The target is a GFA family protein from Pseudomonadota, or possibly one domain of it: MIILGGCLCGRVRYRVDGSLGPLVYCHCVQCRKAQGVGFAANVPVPMHNFEIVTGTEFVKGYCASPDKTRYFCANCGAPLYSHVTGAANIRLRVGSVDGAPTLTPSAHIFMSSKAPWIMIADDLPQYPQREPGRN

The starting design is a 90-residue minibinder: DFVDYSGLSKEEKEELKNLIEAIKSAVKRASRNGMSRKDIYEMIIKELEYIVKHIPGKKQKKAIRKALKRMKNDTEFMEEFIKEAEKLAQ

Co-folded model of the target and the binder:
């Protein structure tokens, strides 16, 4: 299966060869600040299934912690993905995916830092830290 | 149609249509945000080349390869694709 995506301005285009992993809602403060959101929606994607097609020169990273880089478009600022050094998967920002792929929400994580103005109405598992079985 | 869908199954046709619409949506955003025509052409070509390389259906590959060849060799065909993309609703 081929999934396409990219930034807001169109300069960065990527592809995923394969299915997206389970959708995770992250309430951590770094995600909230990095993406300007109440919580982030990310999926794991094996690195070997992910490729920047065009606009590699516009992909910029920011390291808020020693091992994790958050990638975004340098022209429009749109967040794209993050990667922990040595991890087999990237964490893709699902808002950057084109179209309306079917995604299966799986969990809310880092609930210890959930914004008080976010109302959760689903029955998904909630974890104070990260979900069991990640990488 | 920029892709000849004849002979494809319903599922094969739907998959290709979704990919073509994703490319059109990206072209619209790129055009609105001031990307040069040269860079838009390159984006379209690279996206189609990826699809040809990785899509598993032989008939799907053939359909996209035909469109890709025309995009590379017929500026008017490429420009009509871009113009159609620019007309898409937000």

The site spans target strands bearing Ile2, Leu4, Arg13, Arg15, Val53 and Thr54, and loops that include Cys7 to Arg11 and Asp98 to Ala100. The binder meets it mainly with helices 1 and 2, and every replacement is made in the binder. All structures and binding effects here are computed predictions, not measurements.

## Ala26Gly

True or false: Ala26Gly would cost the binder some of its predicted binding? False; it is predicted to gain, and Gly26 is carried forward. In helix 1, Ala26 rests against target Arg13, which glycine only grazes. Binder Ala22 and Asn33 gain backbone hydrogen bonds to target Arg13 and Arg11, respectively, and binder Ile23 meets target Leu4. Removing the methyl group may let the helix settle closer.

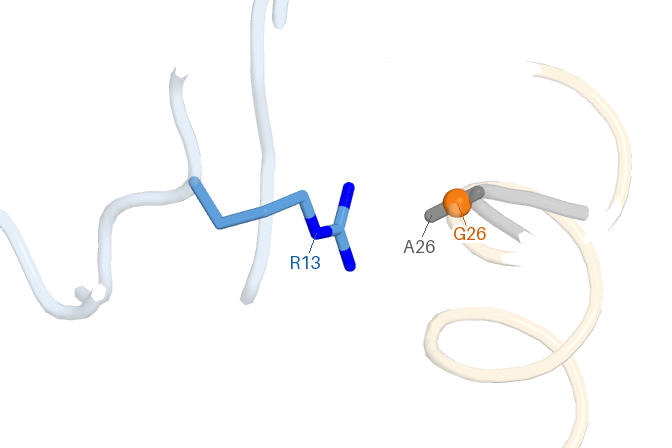
Ala26Gly beside target Arg13, with the old side chain gray, the new one orange and the target blue. Here and below, any dashes link polar atoms that lie close in one sampled model; the description keeps to bonds found in a majority of the models.

## Met35Trp

Could Met35Trp cost the binder some of its modelled grip? Yes, the predicted grip loosens greatly, so Met35 stays. This loop methionine lies against target Arg11, and the variant has no reliable placement on the target. A rigid indole may not fit where a slender, flexible chain does.

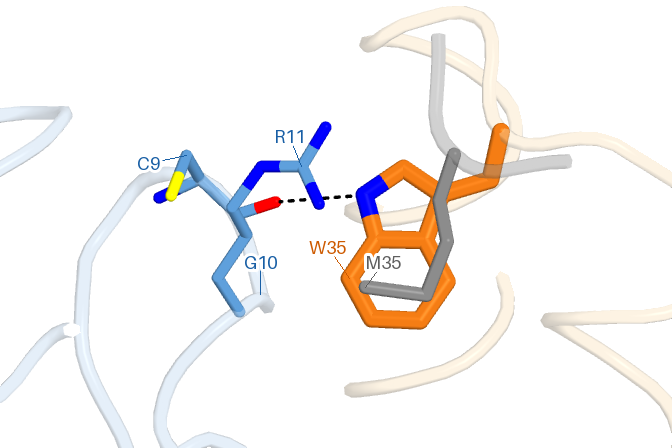
Met35Trp with target Cys9, Gly10 and Arg11.

## Arg29Ile

In your opinion, does Arg29Ile push the predicted affinity up or down? Down, and it is set aside. This helix 1 position trades contact with target Leu8 for Cys9, and binder Asn33 loses its backbone hydrogen bond to target Arg11. A short, branched side chain may seat the helix less well against this loop.

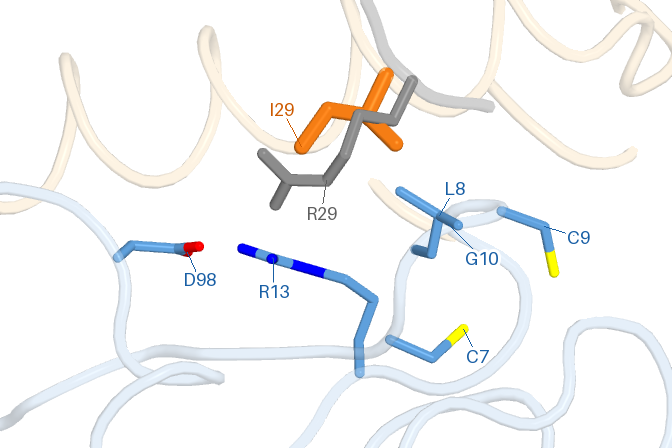
Arg29Ile with target Cys7 to Gly10, Arg13 and Asp98.

## Lys46Arg

True or false: Lys46Arg would weaken the computed binding? True, some predicted binding is lost, and Lys46 remains. From helix 2, lysine leans on target Thr54, whereas arginine only brushes Val53 and Thr54. The charge is unchanged, so the broader guanidinium tip may be the difficulty.

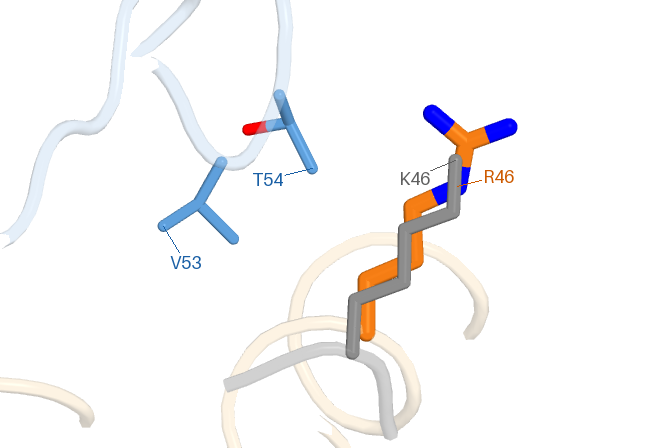
Lys46Arg beside target Val53 and Thr54.

## Arg29Trp

Could Arg29Trp loosen the binder's predicted hold? Yes, it is expected to slacken, so Arg29 is kept. Firm contact with target Leu8 gives way to glancing contact with Leu8, Cys9 and Gly10. Taken with isoleucine, this suggests that hydrophobic bulk cannot substitute for arginine's reach and polar tip.

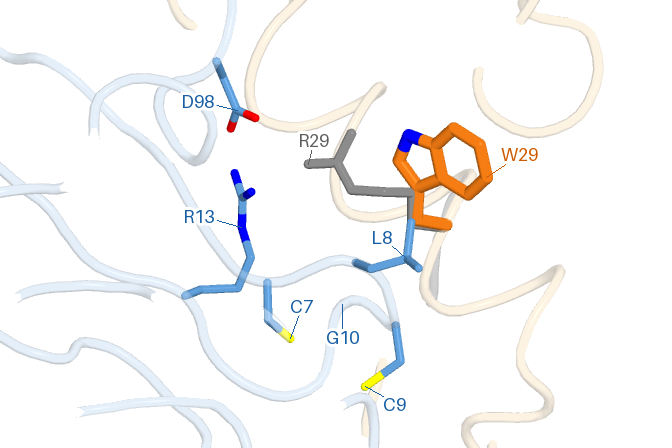
Arg29Trp with target Cys7 to Gly10, Arg13 and Asp98.

## Met43Ala + Glu47Gln

Which way would you expect Met43Ala + Glu47Gln to move the affinity? Far down in the prediction, with no dependable bound arrangement, and neither is kept. Both original helix 2 residues press against target Arg13, and Glu47 forms a salt bridge with it. Alanine removes packing surface and glutamine removes the charge; either could be responsible.

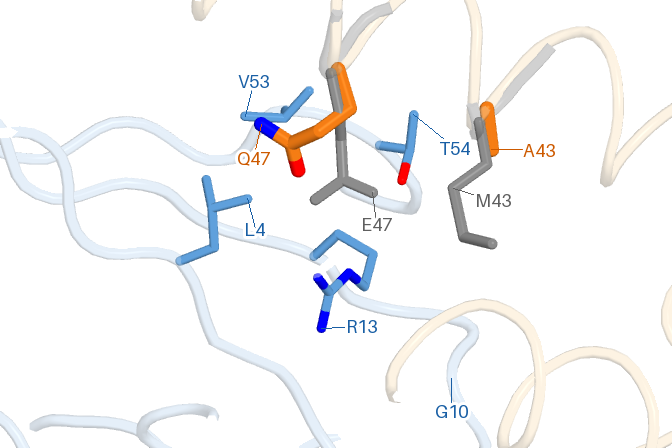
Met43Ala + Glu47Gln laid onto the earlier design's pose, near target Leu4, Arg13 and Val53.

## Leu19Glu + Met35Lys

True or false: Leu19Glu + Met35Lys would cost some modelled binding? True, the predicted loss is large, and both are dropped. Binder Leu19, in helix 1, covers target Ile2 and Leu4, while binder Met35 meets target Arg11. The variant cannot be placed with confidence. A carboxylate on a hydrophobic patch and a lysine beside an arginine are both plausible causes.

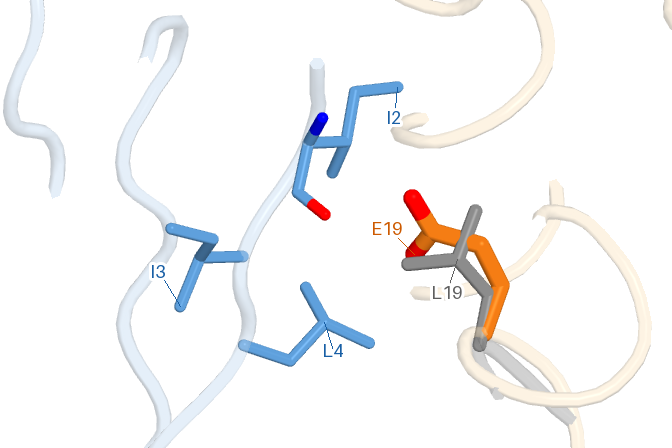
Leu19Glu laid onto the earlier design's pose, with target Ile2, Ile3 and Leu4.

## Arg29Glu + Ala30Asn + Tyr50Trp + Ile51Leu

Could Arg29Glu + Ala30Asn + Tyr50Trp + Ile51Leu reduce the computed grip? Yes, severely; no convincing complex emerges, and none is retained. Beforehand, binder Arg29 and Ala30 sit against target Leu8 and Gly10, binder Tyr50 covers target Ile2 and Arg15, and binder Ile51 skims Ile2. Charge reversal near target Asp98 or crowding at Gly10 could matter, but the effects cannot be separated.

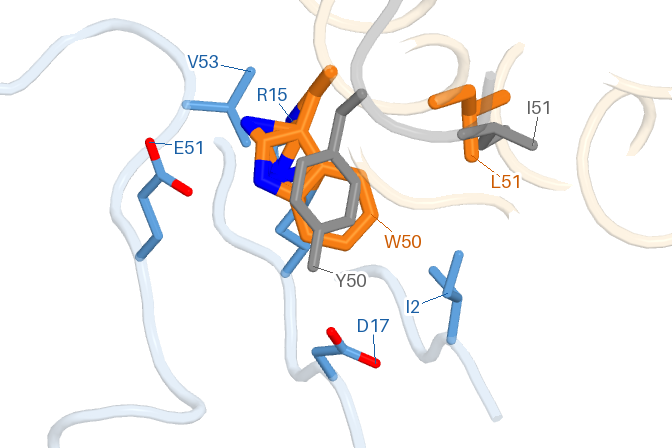
Tyr50Trp + Ile51Leu with target Ile2, Arg15, Asp17, Glu51 and Val53.

## Ile55Met

Would you say Ile55Met raises or lowers the predicted affinity? Neither, it seems, and Ile55 stays. This loop isoleucine rests on target Ile2, which methionine touches only lightly. Close packing from this position may therefore contribute little.

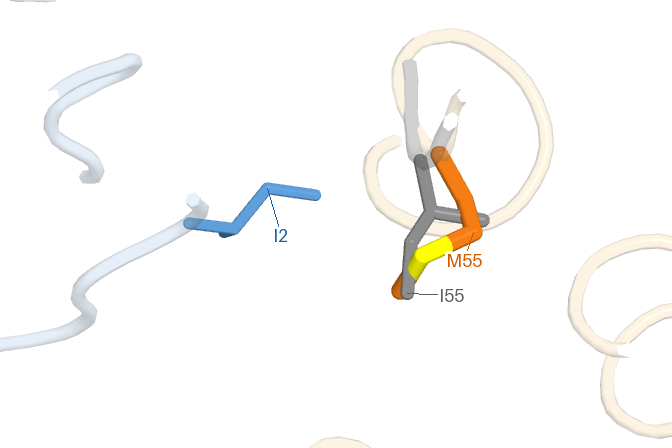
Ile55Met beside target Ile2.

## Met35Gln + Tyr50Lys

True or false: Met35Gln + Tyr50Lys would reduce predicted binding? True, and by a lot, so the best design so far stands. No trustworthy pose remains to show the former contacts with target Arg11, Ile2 and Arg15. Glutamine makes the binder's loop more polar, and lysine brings positive charge toward target Arg15. Either might be unfavorable.

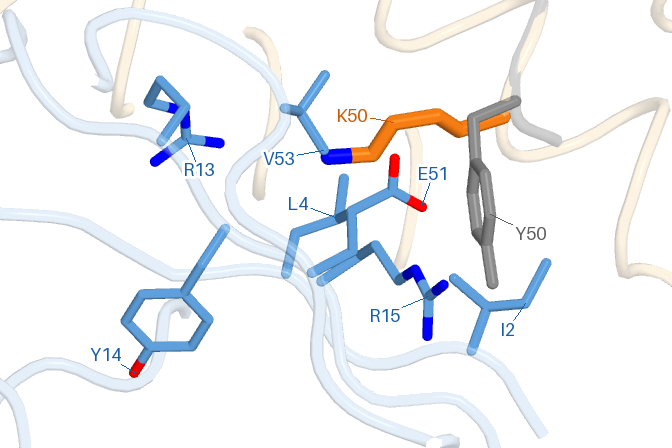
Tyr50Lys laid onto the earlier design's pose, near target Ile2, Arg15, Glu51 and Val53.

## Leu19Ile + Ile23Leu + Ala30Tyr + Asn33His

Could Leu19Ile + Ile23Leu + Ala30Tyr + Asn33His cost some of the expected grip? Yes, it loosens sharply in the prediction, leaving the binder's position uncertain, and all are discarded. Binder Leu19 and Ile23 share target Leu4, binder Ala30 faces target Gly10, and binder Asn33 engages target Cys9 and Arg11. Tyrosine may be too large so near the target's loop, though no variant tests it alone.

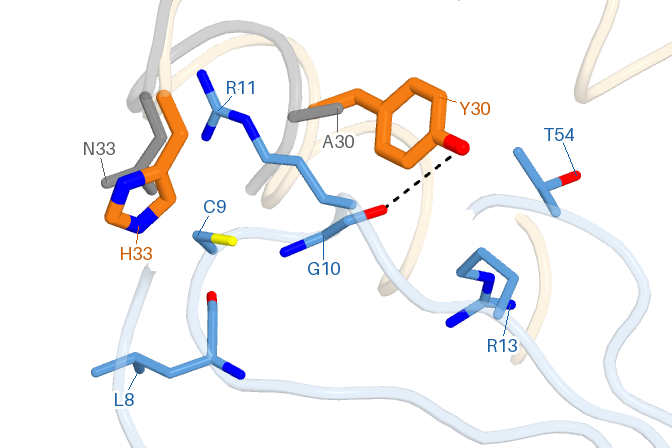
Ala30Tyr + Asn33His with target Leu8 to Arg11, Arg13 and Thr54.

## Glu21Leu + Ser25Gln

What is your view: does Glu21Leu + Ser25Gln push the computed affinity up or down? Up, making this the best design so far. In helix 1, Glu21 has no lasting target contact and Ser25 hardly reaches target Asp98. Now Leu21 lies on target Gly99, while Gln25 meets Asp98 and hydrogen-bonds to the Gly99 backbone. Binder Asn18 joins in, contacting target Gly99 and Ala100 and bonding to the latter's backbone. Together, the replacements appear to extend the interface along this loop.

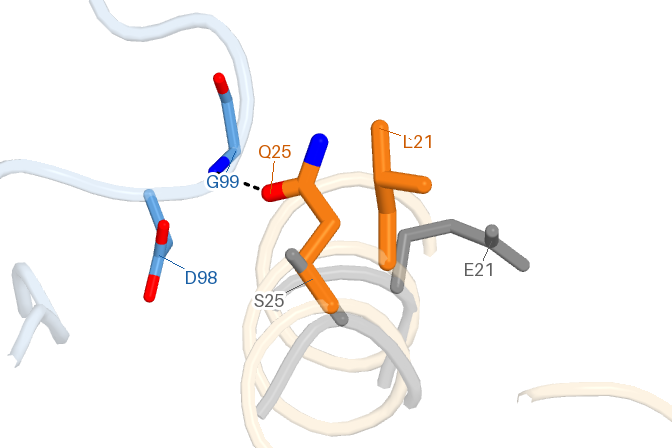
Glu21Leu + Ser25Gln with target Asp98 and Gly99.

## Gln25Asn

True or false: Gln25Asn would cost the binder some computed binding? True, the predicted loss is large, and Gln25 stays. Asparagine offers the same amide on a chain one methylene shorter, apparently too short for target Asp98 and the Gly99 backbone. Binder Asn18 also lets go of that loop, and a new contact between binder Ile51 and target Ile2 does not compensate.

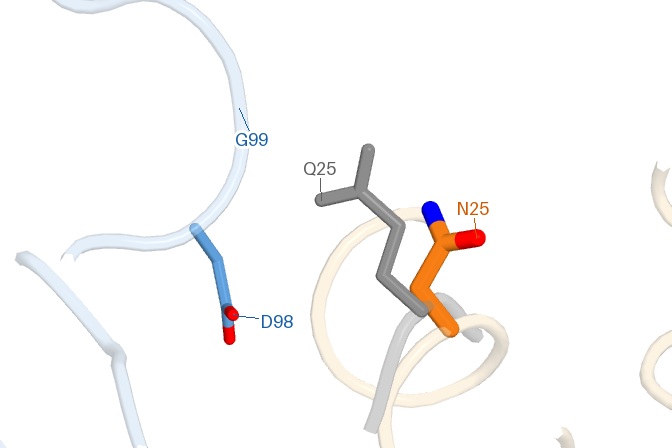
Gln25Asn beside target Asp98 and Gly99.

## Glu15Gln + Glu47Gly

Could Glu15Gln + Glu47Gly weaken the modelled hold? Yes, greatly; the variant has no credible docked position and is dropped. Binder Glu15 merely grazes target Met1 and Ile2, whereas binder Glu47 contacts target Leu4 and pairs with Arg13. Glycine removes that charge and may destabilize helix 2, making it the likelier cause, though it is not isolated here.

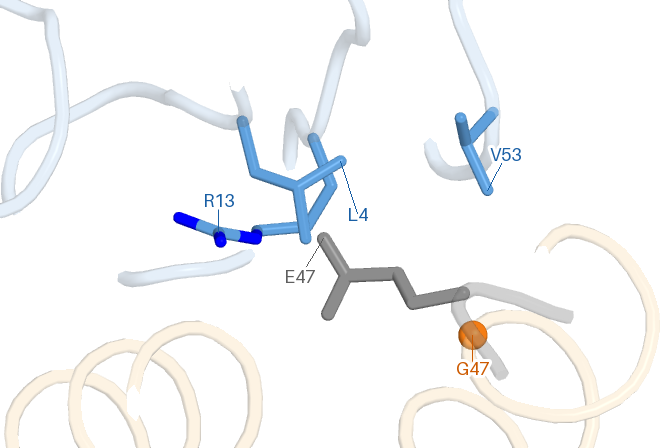
Glu47Gly with target Leu4, Arg13 and Val53.

## Arg32Met + Glu76Gly

Do you think Arg32Met + Glu76Gly sends the predicted affinity up or down? Up, and both are carried forward. Neither binder position 32, in helix 1, nor 76, in helix 4, touches the target consistently before or after. The contacts do not explain this gain.

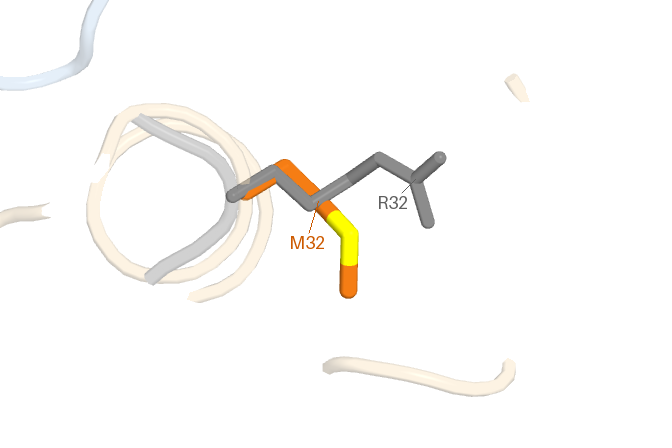
Arg32Met, with no target residue close enough to draw.

## Glu47Thr

True or false: Glu47Thr would diminish the expected binding? True, it is predicted to fall steeply, so Glu47 remains. Threonine keeps the contact with target Leu4 but loses the salt bridge to Arg13. Every variant lacking this glutamate has fared far worse, and this single replacement points most directly to the charge pair.

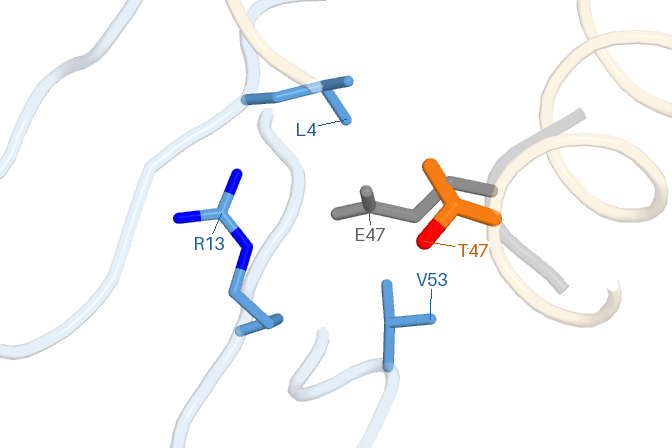
Glu47Thr with target Leu4, Arg13 and Val53.

## Tyr50Ala

Could Tyr50Ala cost the binder some of its predicted grip? No, the modelled grip tightens, and Ala50 is adopted. The ring's contacts with target Ile2 and Arg15 give way to a methyl group against Val53. Binder His54 gains a hydrogen bond to target Arg15, and binder Lys46 and Glu47 settle against target Thr54 and Arg13. A smaller residue may seat helix 2 better, outweighing the contacts that binder Leu21 and Gln25 lose at target Asp98 and Gly99.

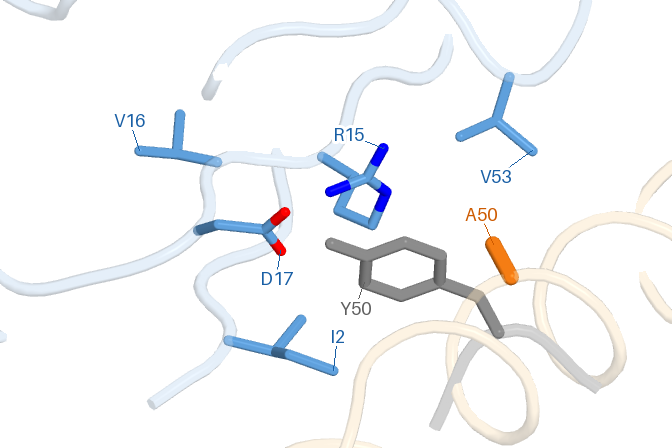
Tyr50Ala with target Ile2, Arg15, Val16, Asp17 and Val53.

## Glu11Lys

In your judgment, does Glu11Lys lift or lower the computed affinity? Apparently neither, and Glu11 stays. This helix 1 position makes no sustained target contact with either charge. Binder His54 loses a hydrogen bond to target Asp17, seemingly at little cost.

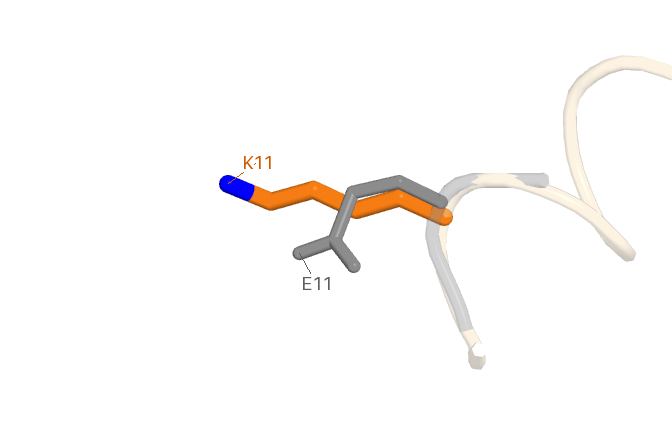
Glu11Lys, with no target residue near enough to show.

## Lys28His + Pro56Lys + Gly57Asn + Lys69Glu

True or false: Lys28His + Pro56Lys + Gly57Asn + Lys69Glu would cost some predicted binding? False; binding is predicted to improve, and all are kept. These positions, in helix 1, a loop and helix 3, have no persistent target contact before or after. Binder Gln25 regains target Asp98 and its bond to the Gly99 backbone, while binder Asn33 loses its bond to target Arg11 and binder His54 leaves target Asp17. The benefit is presumably indirect and cannot be assigned to one replacement.

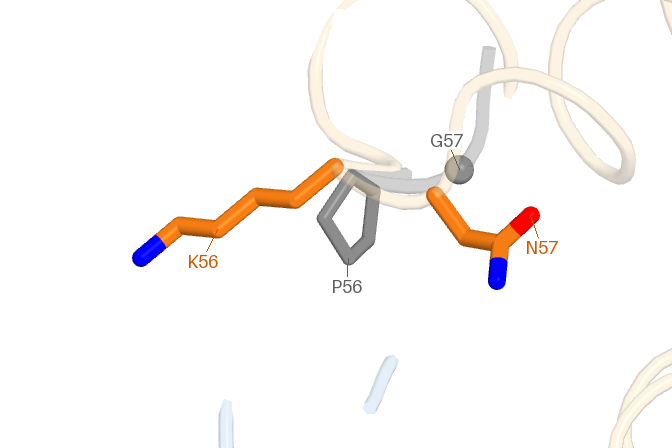
Pro56Lys + Gly57Asn, with no target residue close enough to draw.

## The resulting design

That last variant is the best overall, predicted to bind far better than the start and with a confidently modelled interface: DFVDYSGLSKEEKEELKNLILAIKQGVHRASMNGMSRKDIYEMIIKELEAIVKHIKNKKQKKAIRKALERMKNDTGFMEEFIKEAEKLAQ

It carries Glu21Leu + Ser25Gln + Ala26Gly + Lys28His + Arg32Met + Tyr50Ala + Pro56Lys + Gly57Asn + Lys69Glu + Glu76Gly.

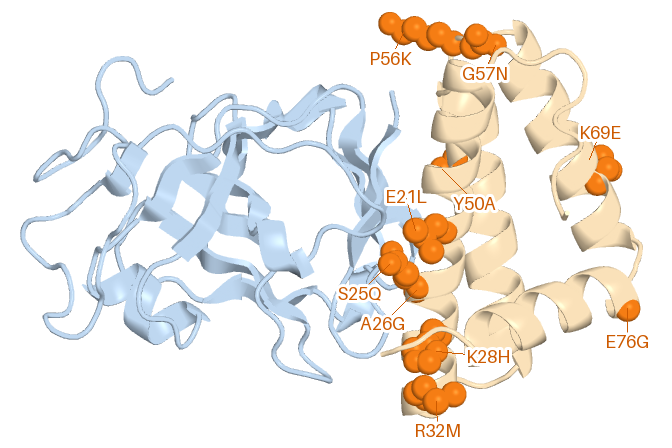
The whole final complex, with the target pale blue, the binder pale orange and side chains that differ from the start as orange spheres.

What does this target want from a binder? Around target Arg13, the predictions favor a carboxylate at binder position 47, with Met43 alongside. Hydrophobic binder residues Leu19, Ala22 and Ile23 cover the target's Ile2 and Leu4 patch. Small residues are preferred at binder positions 26 and 50, probably because they let the helices approach closely.

Elsewhere, the predictions favor long, flexible binder side chains: Gln25 to reach the target's Gly99 backbone, Arg29 for target Leu8 and Asp98, Met35 for target Arg11 and Lys46 for target Thr54. They argue against neutralizing Glu47, shortening Gln25, or placing isoleucine or tryptophan at 29, tryptophan at 35 or arginine at 46. Charge at binder positions 19, 35 or 50 and bulk at 30 also look best avoided, although that evidence comes only from combined replacements.